# A nanobody against a molybdate transport regulator

The binder covers a mostly helical surface, with adjoining loops, on the molybdate transport system regulatory protein from Paucidesulfovibrio, possibly just one domain of it. The surface mixes hydrophobic side chains with many charged ones. All structures and binding effects here are model predictions, and experiments might show otherwise.

Target: MNEERTRLKMRMWLELKDEGALFGPGTMYMLQLIDELGSLNKAAAELGMSYRRAWGRLQEAETRIGRELVEHVRGRKGYRLTPFGREALEAWRRWQNEVEEFARQRARELFPEGLRPQT

Starting nanobody (VHH): QVQLVESGGGLVQAGGSLRLSCAASGADVNFVRMTWFRQAPGKEREFVAAVNVRTGRLTYLPSVKGRFTISRDNAKNTVYLQMSSLKPEDTAVYYCGGPEYDGEDDGYFRLYWGQGTQVTVSS

In silico complex, binder last:
Amino acid sequence: MNEERTRLKMRMWLELKDEGALFGPGTMYMLQLIDELGSLNKAAAELGMSYRRAWGRLQEAETRIGRELVEHVRGRKGYRLTPFGREALEAWRRWQNEVEEFARQRARELFPEGLRPQT
Amino acid sequence: QVQLVESGGGLVQAGGSLRLSCAASGADVNFVRMTWFRQAPGKEREFVAAVNVRTGRLTYLPSVKGRFTISRDNAKNTVYLQMSSLKPEDTAVYYCGGPEYDGEDDGYFRLYWGQGTQVTVSS
Repeated sequence: MNEERTRLKMRMWLELKDEGALFGPGTMYMLQLIDELGSLNKAAAELGMSYRRAWGRLQEAETRIGRELVEHVRGRKGYRLTPFGREALEAWRRWQNEVEEFARQRARELFPEGLRPQT
Repeated sequence: QVQLVESGGGLVQAGGSLRLSCAASGADVNFVRMTWFRQAPGKEREFVAAVNVRTGRLTYLPSVKGRFTISRDNAKNTVYLQMSSLKPEDTAVYYCGGPEYDGEDDGYFRLYWGQGTQVTVSS
């Protein structure tokens, strides 16, 4: 049997009514980095963007959602995820994994041999 | 299929050293960052160290800085964690991971994780 050479990739995001992608890969990766590094400034550096741009993107997302995703650490200059922000990040990770697995399974069932994505 | 495989774990006495390796196999994936995490029984997974693939920037959990060194083989998507001056508190399953990210807000972001390798530090 020939080795399978295709790979499934999917783009996913949540959209708030008449606005474009708000809660998608870029925001999720920023939250992941804040969770790891404890600092918006360090997360911004990892993304190759200025602190002000990173802060602006978070503020816009939080304003549109009506909930805080990150919060200052009391007595420090660092940041951490709020409980809501952590729940959102964990939900995204689960959602993406489950959707991609289902999509991969269906693609393997529907496409002819040679076009089926790798398991 | 992308697989990350950790190796190099084991039992070591306090003050000892171990070198962990993590190799990617399967389809080519362009990781933007390679990371070590650890998880002790009953605790949440904890960031340990990372290397930014593009810039070479290294980041460490404060409690391991000076004791652990992350490094990367740029040609093969392989990352290492050299651990020295090990303490019982370092006992955990160590996982290698990394994001694939295309830099777009509405693009693609996925975290890959290995199966982990056990590190046990006895007193």

Numbering is sequential along each chain and follows no antibody scheme. Each mutant is made from the working design, the best so far, and compared with it.

## 1. D105P + Y108G + F109W

In CDR3, Asp105 makes a backbone hydrogen bond to target Gly26 and a salt bridge to target Arg57. Tyr108 rests on the target's Lys9 and Met10, while Phe109 covers its Pro25, Met28, Tyr29 and Gln32 and hydrogen-bonds to its Gln96 through the backbone.

Predicted affinity is far lower, and the mutant cannot be placed reliably. Proline lacks a backbone NH and glycine has no side chain, so either could unsettle the loop.

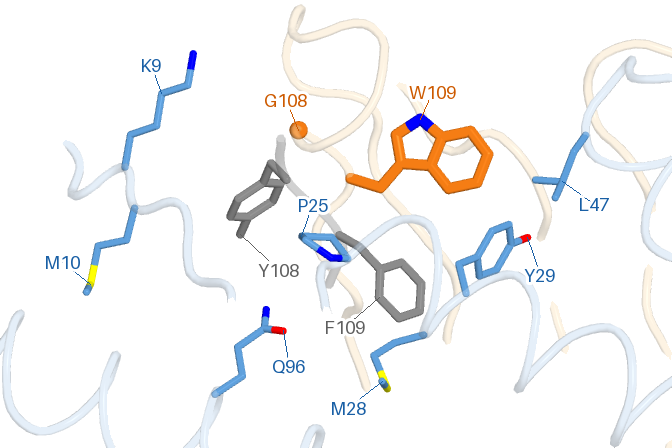
F109W and Y108G near Lys9, Met10, Pro25 and Tyr29, with old side chains gray, new ones orange and target residues blue. Here and below, any dashes link polar atoms that lie close in one sampled model; the description keeps to bonds found in a majority of the models.

## 2. D105S + F109S + R110F

Asp105 and Phe109 change again, along with Arg110, which pairs with target Glu100 but lies near the like-charged target Arg104.

The modelled interaction gets much weaker, leaving no dependable pose. Removing salt bridges and an aromatic contact together may cost too much.

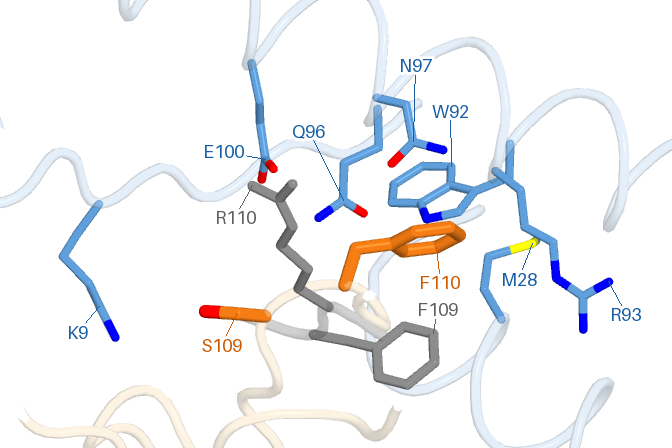
R110F and F109S with target Met28, Trp92, Gln96 and Glu100.

## 3. Y101P

Tyr101 in CDR3 lies against target Pro25, Gly26 and Tyr29.

The edit is predicted to be highly damaging, and the binder's placement becomes uncertain. Proline probably cannot replace the ring's broad contact and may also distort the loop.

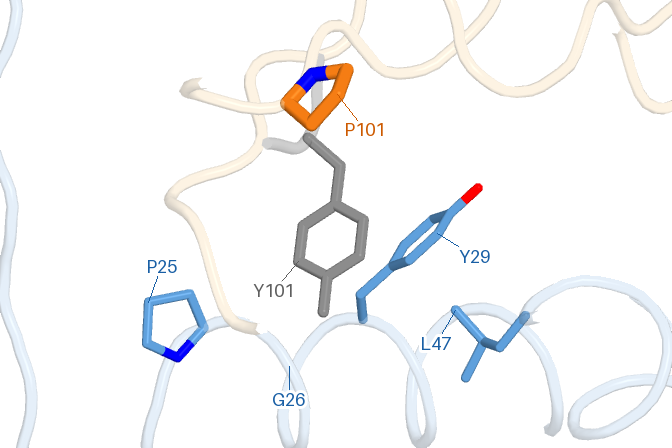
Y101P beside target Pro25, Gly26, Tyr29 and Leu47.

## 4. R54Y

Arg54 in CDR2 has no lasting contact with the target.

The swap is predicted to be tolerated, with no real gain, and is not kept. Tyrosine also finds no partner, which likely explains the indifference.

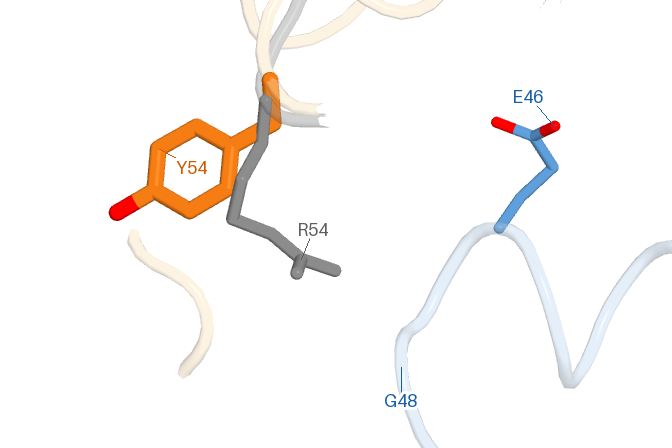
R54Y with target Glu46 and Gly48.

## 5. F109Q

This edit replaces only Phe109, the ring over target Pro25, Met28, Tyr29 and Gln32.

Predicted affinity is lower, and no trustworthy pose emerges. With the rest of this loop unchanged, a polar amide seems a poor substitute on a largely hydrophobic patch.

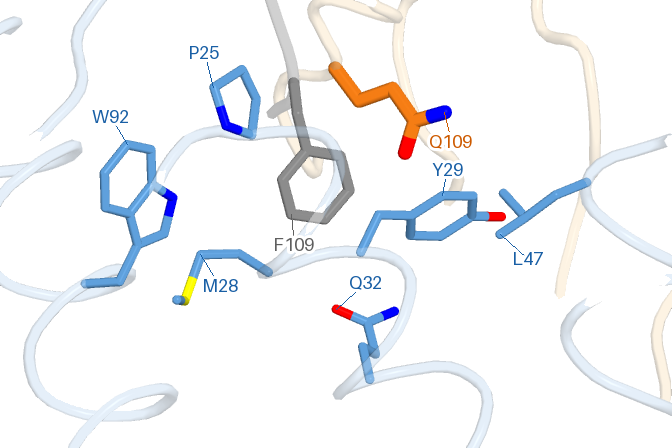
F109Q among target Pro25, Met28, Tyr29 and Gln32.

## 6. P99L + D105V + Y108E

Pro99 in CDR3 touches target Tyr29, Asp105 links to target Gly26 and Arg57, and Tyr108 meets target Lys9 and Met10.

The combination is predicted to be severely damaging, and its position on the target is unresolved. Losing the salt bridge and the tyrosine ring could both contribute.

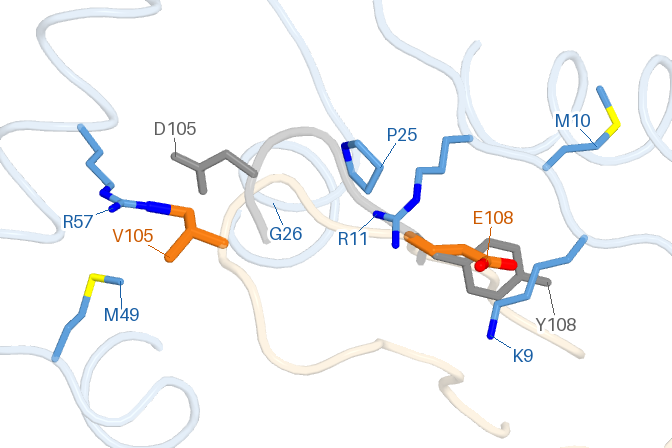
Y108E and D105V near target Lys9, Met10, Gly26 and Arg57.

## 7. Y108K + F109W + Y112E

Tyr108 and Phe109 lie against the target's Lys9 loop and Tyr29 helix, respectively. Tyr112, also in CDR3, hydrogen-bonds to target Arg7.

The modelled interaction gets far weaker, with no credible pose. The new lysine might be repelled by target Lys9, though the edits cannot be judged separately.

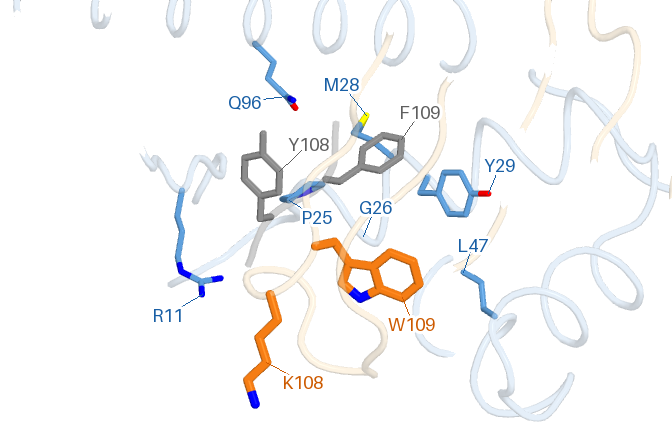
F109W and Y108K with target Arg11, Pro25, Met28 and Tyr29.

## 8. D105N

Asp105, which bonds to the backbone of target Gly26 and pairs with target Arg57, becomes its neutral counterpart.

Predicted affinity is much lower, and the binder has no settled placement. Asparagine probably gives up the salt bridge while offering nothing in exchange.

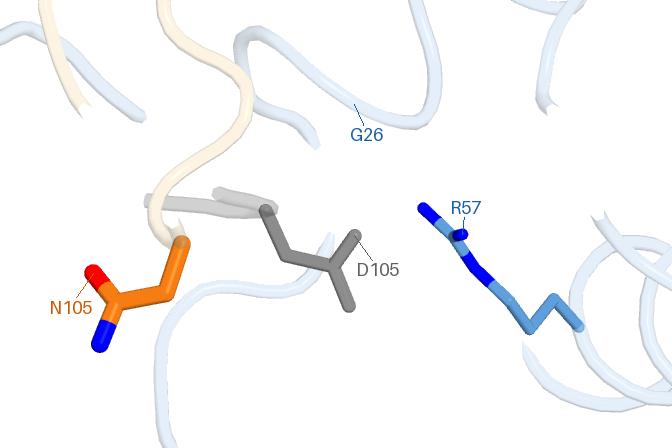
D105N overlaid on the working design's pose, beside target Gly26 and Arg57.

## 9. Y112W

Tyr112 contacts the target through its hydrogen bond to Arg7.

The modelled interaction gets stronger, and this mutant becomes the working design. Trp112 only grazes Arg7, which now hydrogen-bonds to binder Tyr108, and binder Phe109 loses its bond to target Gln96. Binder Arg110 trades the like charge of target Arg104 for that of Arg7. The benefit may come from the loop resettling, since the tryptophan's own contact hardly explains it.

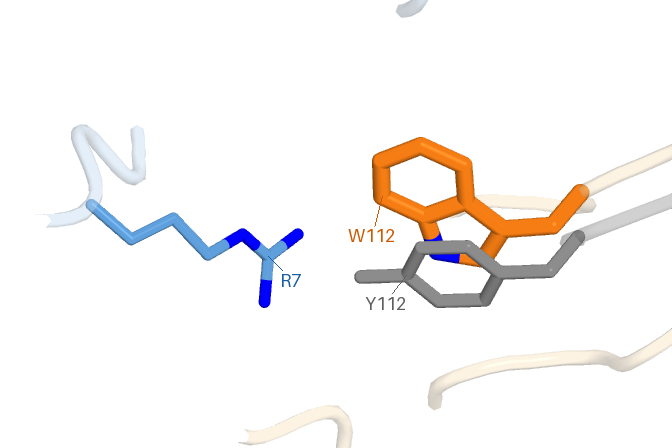
Y112W next to target Arg7.

## 10. F109A

Phe109 now touches target Trp92 as well as Pro25, Met28, Tyr29 and Gln32.

Trimming it is predicted to be very damaging. Ala109 retains only Pro25 and regains the backbone bond to target Gln96, while binder Tyr108 loses hydrogen bonds to target Arg7 and Glu100. The lost hydrophobic contact apparently goes uncompensated in this loop.

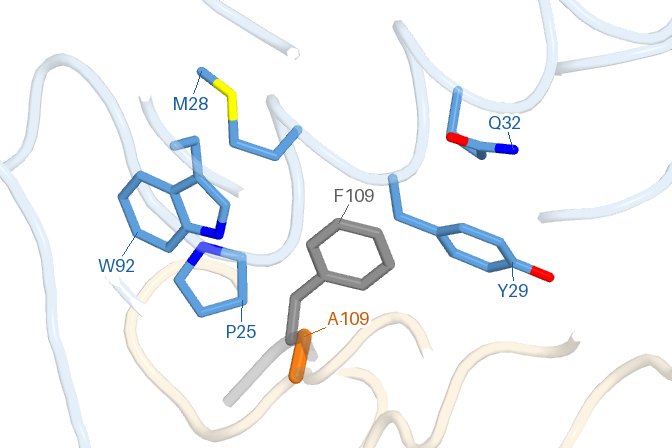
F109A with target Pro25, Met28, Tyr29, Gln32 and Trp92.

## 11. L58T

Leu58 in CDR2 makes no persistent contact with the target.

Predicted affinity is lower. Thr58 stays clear of the target too, but neighbouring binder Arg57 loses its salt bridge to target Glu46, suggesting an indirect effect on CDR2.

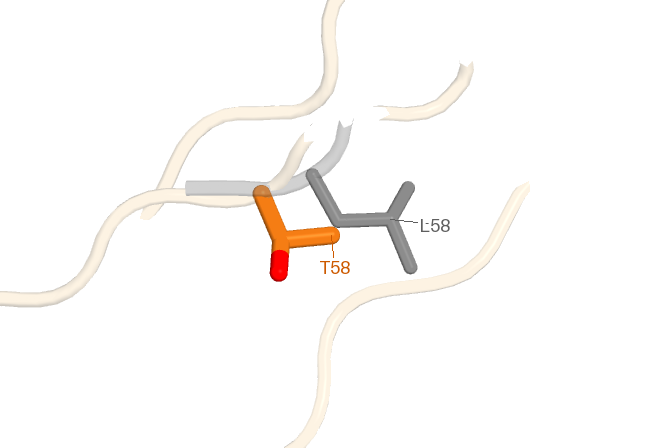
L58T, with no target residue near enough to draw.

## 12. P99A

Pro99 sits against target Tyr29.

The edit is predicted to be advantageous and joins Y112W in the working design. Ala99 keeps the contact, while binder Tyr101 shifts from target Pro25 to Leu47. A less constrained backbone may let CDR3 seat itself better.

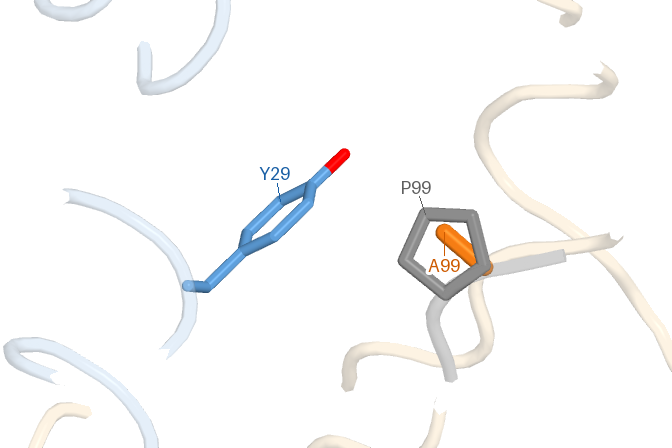
P99A against target Tyr29.

## 13. L58T + D105W + F109A

Leu58 is away from the target, Asp105 engages target Gly26 and Arg57, and Phe109 covers target Pro25, Met28, Tyr29 and Gln32.

The modelled interaction gets stronger, and all three edits are carried forward. Trp105 keeps the Gly26 backbone bond and spreads over target Gly26, Thr27, Met30, Met49 and Arg57. Ala109 touches target Pro25 and bonds to Gln96, while binder Leu111 gains contact with target Met28 and Tyr29.

L58T and F109A were each predicted to be damaging alone, which points to Trp105, whose broad ring could repay the lost salt bridge as asparagine could not. However, D105W is never tried alone, and the edits may depend on each other.

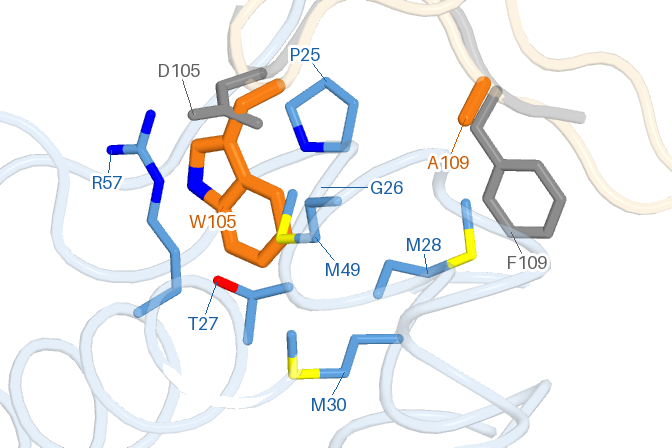
D105W and F109A with target Pro25, Gly26, Thr27, Met30, Met49 and Arg57.

## 14. L111F

Leu111 in CDR3 nestles against target Met28, Tyr29, Gln32 and Arg93, with a backbone hydrogen bond to target Asn97.

Predicted affinity is essentially unchanged, so leucine stays. Phe111 keeps only Gln32 and Arg93, but binder Trp113 picks up target Asn97, perhaps offsetting the losses.

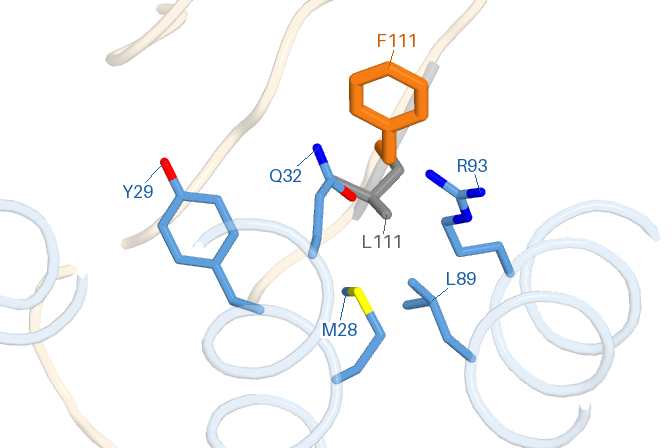
L111F near target Met28, Tyr29, Gln32 and Arg93.

## 15. A27E + R33Y + R57V

In CDR1, Ala27 brushes target Gln118, and Arg33 lies on target Leu33 while forming salt bridges to Glu36 and Glu46. The binder's Arg57 by now has no stable contact.

The modelled interaction gets much weaker, and the pose is in doubt. Losing Arg33's charge is the likeliest cause, though no mutant isolates it.

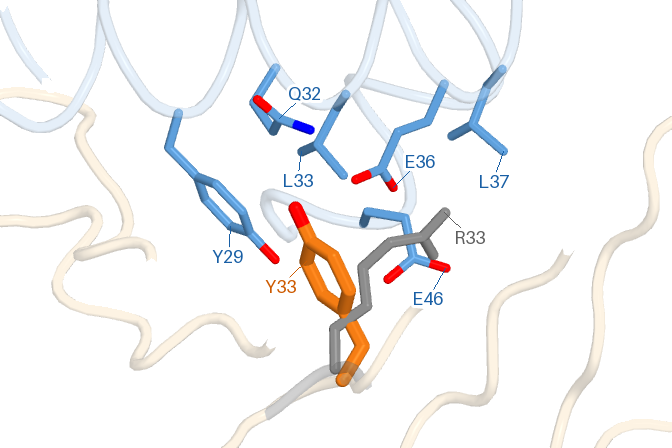
R33Y overlaid on the working design's pose, near target Leu33, Glu36 and Glu46.

## The resulting design

The best design is mutant 13, carrying L58T + P99A + D105W + F109A + Y112W. Its predicted affinity is far higher than the starting nanobody's, and its interface is modelled with confidence.

Sequence: QVQLVESGGGLVQAGGSLRLSCAASGADVNFVRMTWFRQAPGKEREFVAAVNVRTGRTTYLPSVKGRFTISRDNAKNTVYLQMSSLKPEDTAVYYCGGAEYDGEWDGYARLWWGQGTQVTVSS

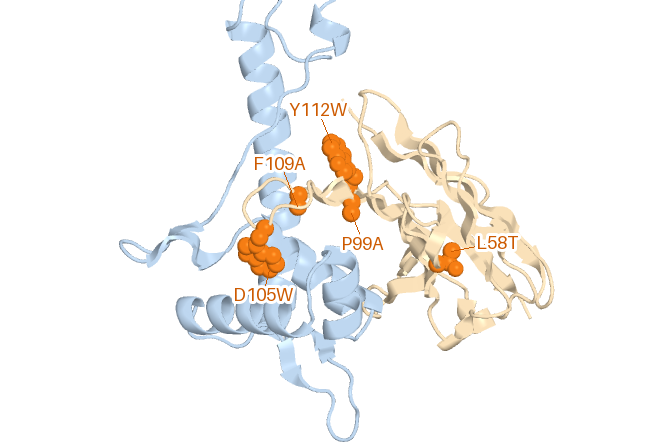
The whole final complex, target pale blue and binder pale orange, with side chains that differ from the start as orange spheres.

## What this target wants from a binder

The predictions favor a CDR3 that covers the target's Pro25 to Met30 stretch with nonpolar side chains: alanine at 99, tyrosine at 101, and leucine or phenylalanine at 111. Position 105 appears to need the Gly26 backbone bond plus either aspartate's charge or, in the best combination, tryptophan's broad surface. Position 109 favors phenylalanine alongside Asp105, and alanine succeeds only in the mutant that also has Trp105 and Thr58. Tryptophan is preferred to tyrosine at 112.

Around this core, the models retain binder Arg33 against target Glu36 and Glu46, binder Glu100 against target Arg7, binder Arg110 against target Glu100, and binder Tyr108 on target Lys9 and Met10. Edits to Arg33, Tyr108 and Arg110 fare badly, though only combinations are tried.

The predictions argue against proline at 101, asparagine at 105, and shrinking Phe109 or changing Leu58 to threonine on its own. More generally, they disfavor giving up a salt bridge or an aromatic contact with nothing to take its place.